# Fitting a minibinder to a phosphopantetheine attachment site from Rubritalea

This site poses a problem of mixed chemistry: its leucine, valine and methionine side chains lie among aspartates and glutamates. A binder has to cover the greasy surface without leaving the neighboring carboxylates short of water or polar partners. The target is a phosphopantetheine attachment site protein from Rubritalea, possibly one domain of a longer chain, and the binder is a helical miniprotein of 63 residues.

Target sequence: MKLDRAGDETRMLGMGLDGVELIMAVEEEFGVSLDDAEVASLRTPRDLTAVVWKKLEACHDREGEWTQERVRQVIRQIIREQLGVKDFSDDAEFVRDLGVD

Starting binder: SALMLMYRSFLTLAKTDPAKAALHRHIKTMSNEEAVREFLRWLGENPGERARLEREARRAAAQ

In silico complex, binder last:
Amino acid sequence: MKLDRAGDETRMLGMGLDGVELIMAVEEEFGVSLDDAEVASLRTPRDLTAVVWKKLEACHDREGEWTQERVRQVIRQIIREQLGVKDFSDDAEFVRDLGVD
Amino acid sequence: SALMLMYRSFLTLAKTDPAKAALHRHIKTMSNEEAVREFLRWLGENPGERARLEREARRAAAQ
């Protein structure tokens, strides 16, 4: 088996296995579930914040628990911890800009 | 993808399985490409584990 094809199929957020860990950490922190279609389209921290916020808005029994800015800040902290990066814009791309590969 | 769903299931099991936790720690020391190769190698060497993770991946994809 050639690794080129396995490598293409194993990337999440374009980040391979680190992407899986990032998404699981986010799901655990916010108590939400992100399906594969939502995850496949995420490229940037802004995208991830938007998806998580949408899931939290949909949870009527959790109203008031989060603000969008607090979600953003927590997501940025998770990214720093999981990927070992310090400074990045919300529009930095996980693969291109955040040191994943 | 099926491999990514299998890895999610693997990480969940690693919370309570020391052998999987040890593999996870080893994988974390690698580049992304090396980590994929290592996980695939482990699946090939552990067909019972692979079968379990494949079943869980198919269940997750159907939901």

Every structure and every verdict on binding here is a computed prediction, and none has been measured. Each design is made from, and compared with, the best one so far, which I call the baseline.

At the start, the binder's first helix lays Met4, Tyr7, Arg8 and Leu11 across the target's Leu17, Val20 and Met24. Binder His24 and Lys28, on the second helix, meet target Glu21, while the third helix reaches target Leu3, Arg11, Met15 and Leu17. Substitutions always refer to the binder.

## The front of the first helix

The first design is Leu3Glu, replacing a leucine that rests against target Thr10. Computed binding is about the same, and the baseline stays. The glutamate only grazes target Glu9, and binder Met4 loses its contact with target Leu17. The leucine's contact at this edge apparently counts for little.

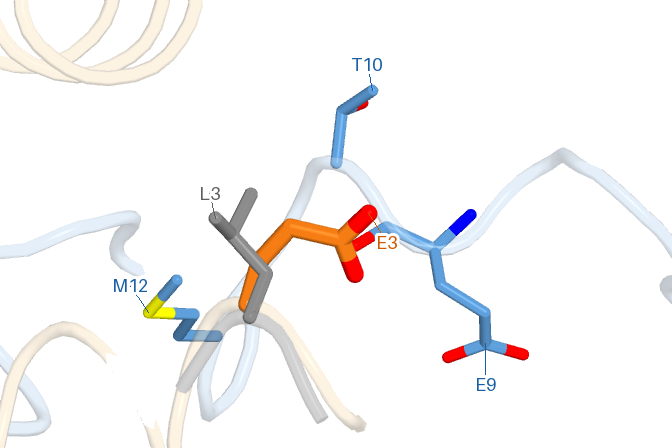
Leu3Glu near target Glu9, Thr10 and Met12, with the old side chain in gray, the new one in orange and target residues in blue. Here and below, any dashes link polar atoms that lie close in one sampled model; a bond that most other predictions lack is treated as absent in the text.

Tyr7Trp changes a ring that lies on target Leu17 and Val20 and hydrogen-bonds to Glu21. This design ranks level with the baseline and is not kept. Tryptophan covers the same two hydrophobic residues and hydrogen-bonds to the backbone of Leu17 instead, which looks like an even trade.

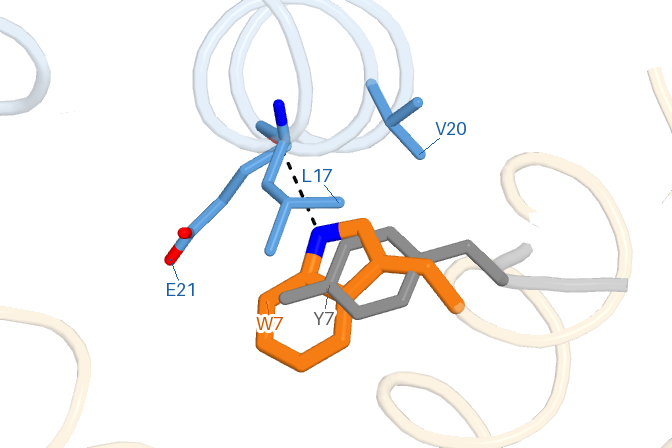
Tyr7Trp with target Leu17, Val20 and Glu21.

Tyr7Arg replaces the same tyrosine, with its nonpolar contacts and its bond to target Glu21. The design is predicted to bind worse, and no reliable pose emerges. Arginine could in principle pair with the glutamate, but the tolerance of tyrosine and tryptophan suggests that a broad ring over target Leu17 and Val20 matters more.

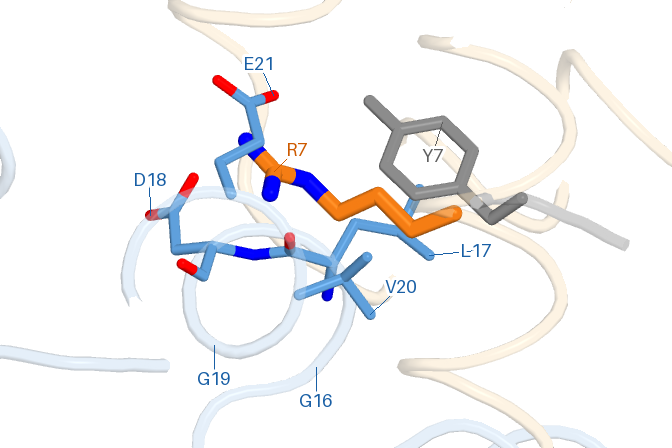
Tyr7Arg overlaid on the baseline pose, beside the target stretch from Gly16 to Glu21.

Leu3Glu + Gly44Ala pairs the change at the leucine touching target Thr10 with one at a third-helix glycine that has no stable target contact. The ranking hardly moves, so neither is adopted. The pose shifts, but neither new residue settles against the target. Alanine generally suits a helix better than glycine does, yet no benefit shows in this pair.

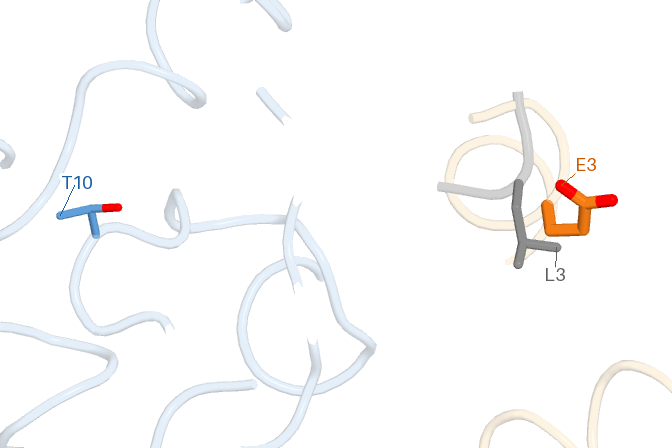
Leu3Glu, from the Leu3Glu + Gly44Ala design, with target Thr10.

## The third helix

Glu33Asp shortens a side chain that forms a salt bridge with target Arg11. Computed binding holds steady, and the baseline is unchanged. Aspartate keeps the bridge, and binder Ser1 picks up a contact with target Glu9. Either acid seems able to reach the arginine.

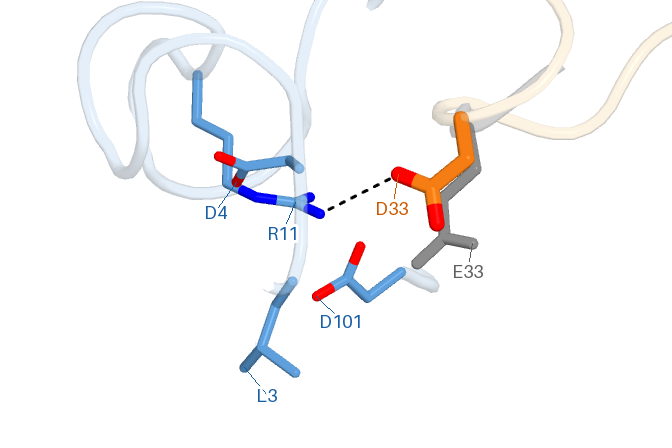
Glu33Asp with target Leu3, Asp4, Arg11 and Asp101.

Phe39Leu alters a residue with no lasting contact with the target. The design ranks better and becomes the baseline. Leu39 makes no steady contact either, but the pose shifts: binder Met4 now touches target Met15, and binder Asn32 hydrogen-bonds to target Asp18. Binder His24 packs less against target Glu21 while keeping its hydrogen bond. The effect is presumably indirect, perhaps because a smaller side chain lets the binder's helices sit together differently.

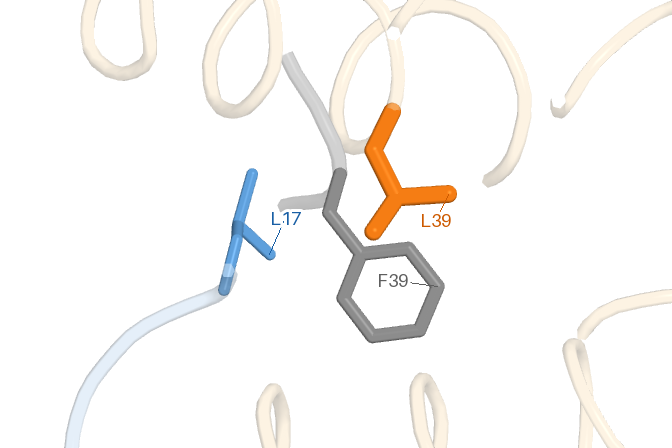
Phe39Leu with target Leu17.

## Around target Asp18, Glu21 and Met24

Leu11Lys puts a charge in place of a leucine that lies against target Glu21 and Met24. Computed binding drops sharply, and the complex has no dependable pose. The nearby glutamate might seem to invite a lysine, but the leucine probably shields Met24, and burying an ammonium group there would be costly.

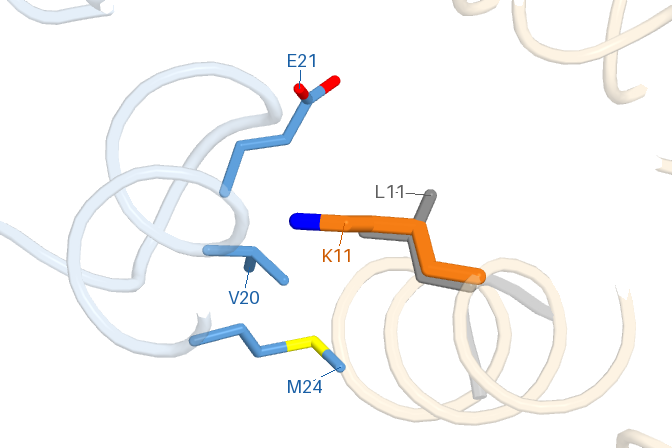
Leu11Lys overlaid on the baseline pose, with target Val20, Glu21 and Met24.

His24Asn + Asn32Thr changes two polar contacts. The histidine hydrogen-bonds to target Glu21, and the asparagine hydrogen-bonds to target Asp18 while touching Asp101. The pair ranks worse and is dropped. In a shifted pose, Asn24 still bonds to Glu21, whereas Thr32 leaves both aspartates and lies against target Thr10. That makes position 32 the likelier cause, although neither substitution is tested alone.

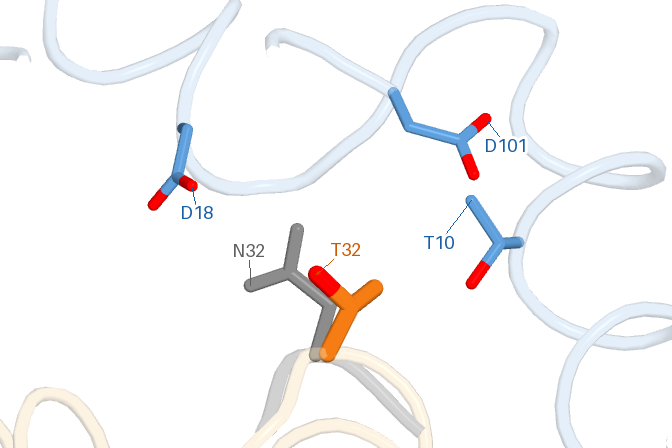
Asn32Thr, from the His24Asn + Asn32Thr design, with the old binder overlaid on the new pose and target Thr10, Asp18 and Asp101 drawn.

Asn32Ser + Ala35Val replaces that same asparagine, along with an alanine that just brushes target Leu17. This design is predicted to bind far worse, with no trustworthy pose to inspect. Serine may be too short to stand in for the asparagine, or the branched valine may crowd Leu17 or strain the helix. The two effects cannot be separated.

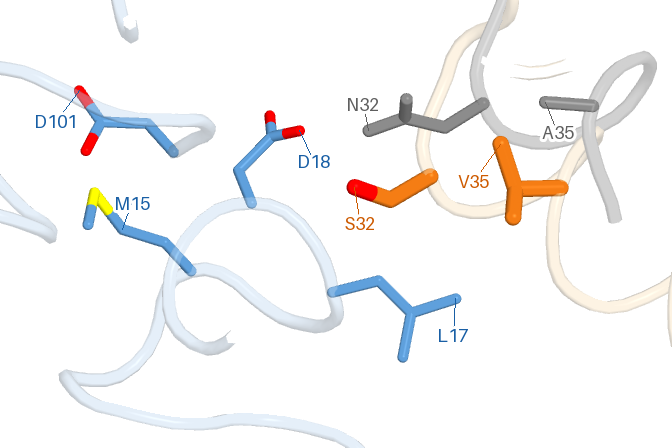
Asn32Ser + Ala35Val with target Met15, Leu17, Asp18 and Asp101.

## The patch at target Leu17 and Val20

Leu3Glu + Tyr7Trp combines two earlier substitutions, now on the baseline carrying Leu39. Here binder Leu3 has no steady target contact, while Tyr7 lies on target Leu17, Val20 and Glu21 and hydrogen-bonds to the last of these. Computed binding goes up by a large margin, and both substitutions are carried forward.

The pose shifts again. Trp7 covers target Gly16, Leu17 and Val20, and Glu3 lightly touches target Met15 and Gly16. Binder Met4 leaves target residues 15 to 17 for Val39. New hydrogen bonds run from the backbone of binder Ser1 to target Asp36, and from binder Arg8 to the backbone of target Leu34.

The gain probably comes from this reseating of the first helix. Each substitution alone was neutral on the starting binder, and neither is tested alone alongside Leu39, so the credit belongs to the pair in this context.

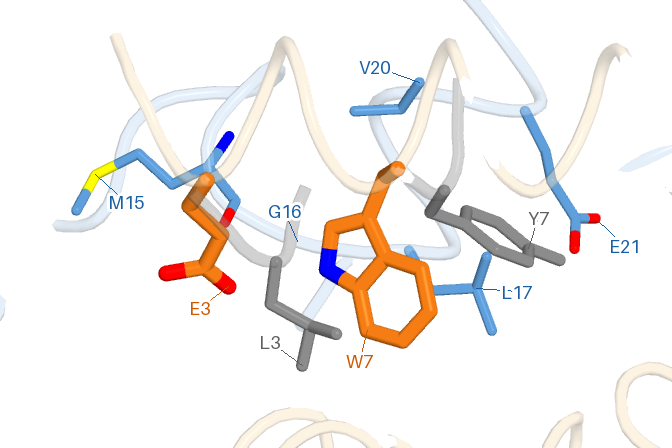
Leu3Glu + Tyr7Trp with target Met15, Gly16, Leu17, Val20 and Glu21.

Ile27Tyr enlarges a second-helix residue that sits against target Leu17. There is no real change in rank, and isoleucine stays. The tyrosine hardly reaches Leu17, but binder Lys28 gains contacts with target Leu17 and Glu21 and a salt bridge to Asp18. The lost and gained contacts may roughly cancel.

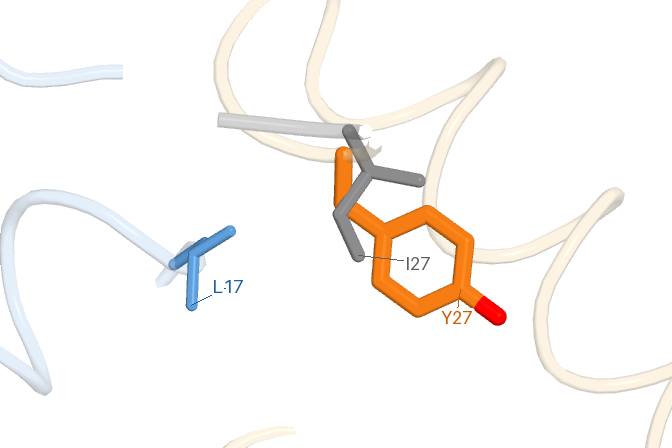
Ile27Tyr with target Leu17.

## The flank from target Glu27 to Val39

Arg8Trp replaces an arginine that lies along target Met24, forms a salt bridge with Glu27 and hydrogen-bonds to the backbone of Leu34. The design ranks far worse. Tryptophan does pack against target Val20, Ile23, Met24 and Glu27, but both polar interactions disappear. So do the binder's contacts from Ser1 to target Asp36, Met4 to target Val39 and Asn32 to target Gly16. Extra nonpolar surface appears to be a poor substitute for a side chain that both packs and pairs with charge.

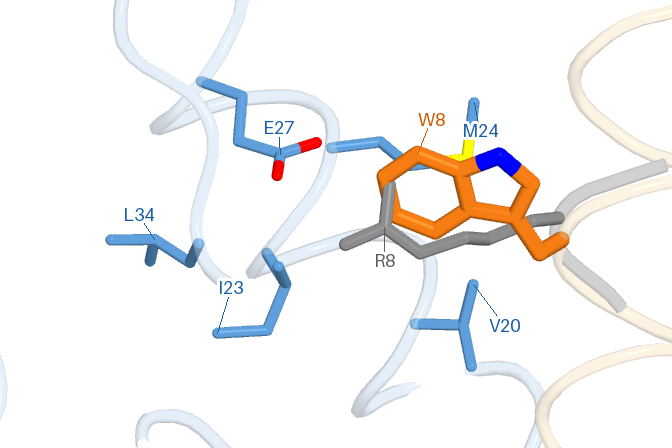
Arg8Trp with target Val20, Ile23, Met24, Glu27 and Leu34.

Met4Tyr changes a methionine nestled against target Asp36 and Val39. Computed binding goes down, so the methionine stays. Tyrosine keeps both contacts and adds target Gly14 and Val20, but binder Arg8 loses its bond to target Leu34, and binder Asn32 comes off target Gly16. The rigid ring likely displaces its neighbors where flexible methionine can adapt.

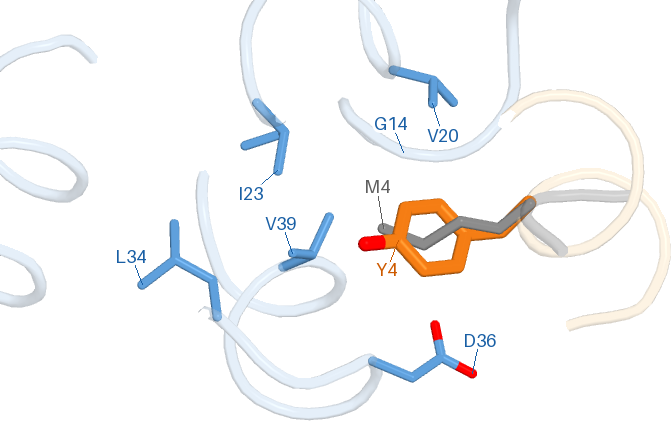
Met4Tyr with target Gly14, Val20, Ile23, Leu34, Asp36 and Val39.

## Beyond the contact surface

Glu49Leu changes a fourth-helix glutamate with no steady target contact. The design is predicted to bind much worse, and its placement on the target becomes uncertain. Interface contacts do not explain this, though losing the charge might unsettle the binder's own fold.

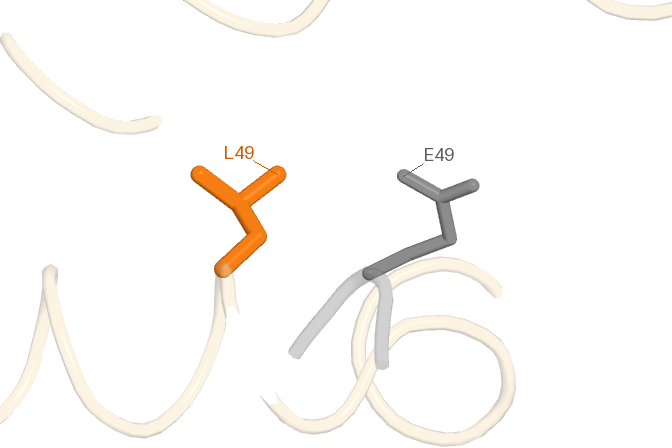
Glu49Leu overlaid on the baseline pose, with no target residue close enough to draw.

Lys20Phe changes a second-helix lysine that likewise has no steady target contact. Computed binding goes up, making this the new baseline. The phenylalanine also stays off the target, so the contacts offer no explanation. Better packing within the binder is one possibility.

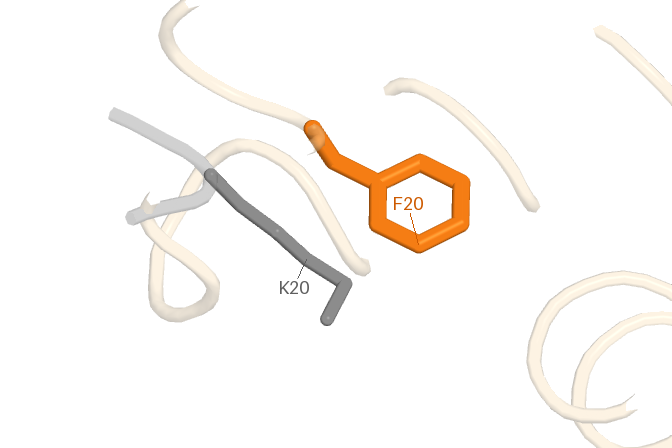
Lys20Phe, with no target residue near enough to show.

Thr29Ser removes a methyl group from a loop residue that holds no contact with the target. It ranks about the same and is not kept. Serine makes no stable contact either, as might be expected of so conservative a change.

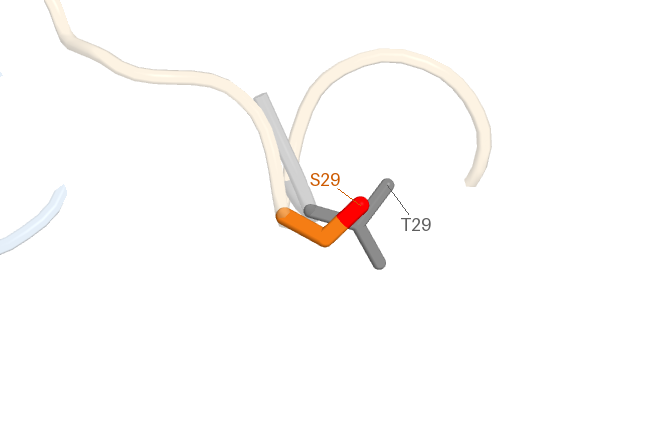
Thr29Ser, with no target residue within drawing range.

## The assembled interface

The best design overall carries Leu3Glu + Tyr7Trp + Lys20Phe + Phe39Leu. It ranks far better than the starting binder, and its interface is predicted with confidence.

Final binder: SAEMLMWRSFLTLAKTDPAFAALHRHIKTMSNEEAVRELLRWLGENPGERARLEREARRAAAQ

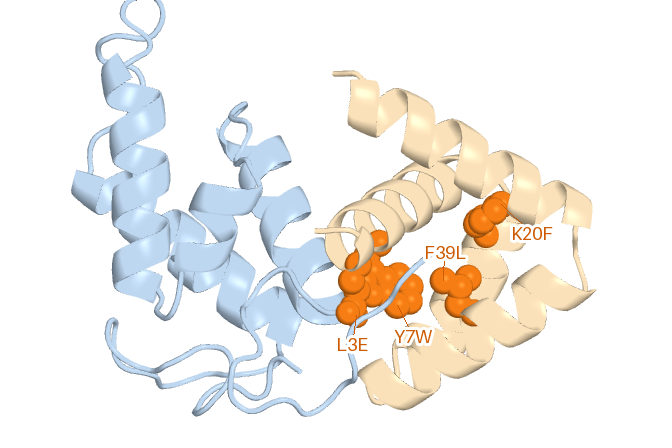
The whole final complex, with the target in pale blue, the binder in pale orange and the side chains that differ from the start as orange spheres.

## What this target wants from a binder

The predictions favor a helix with a nonpolar center and polar anchors at its edges. Binder position 7 needs an aromatic ring over target Leu17 and Val20, with tryptophan in the best design, accompanied by Glu3 and Leu39. Position 11 favors a hydrophobe such as leucine, which ends up touching target Leu17, Val20, Glu21 and Met24. Position 4 does better with flexible methionine than with tyrosine against target Val39.

At the edges, the predictions favor Arg8, which pairs with target Glu27 and the backbone of Leu34. Asn32 also looks worth keeping for its final hydrogen bonds to the backbone of target Leu17 and to Asp101, although it was only ever replaced as part of a pair. Binder Lys15 and His24 supply partners for target Glu28 and Glu21.

The models disfavor positive charge at positions 7 and 11, despite the acids nearby, and bulky rings at positions 4 and 8, even when they touch more of the target. Away from the interface they favor Phe20, Leu39 and the original Glu49, so a position with no target contact should not be assumed free to change.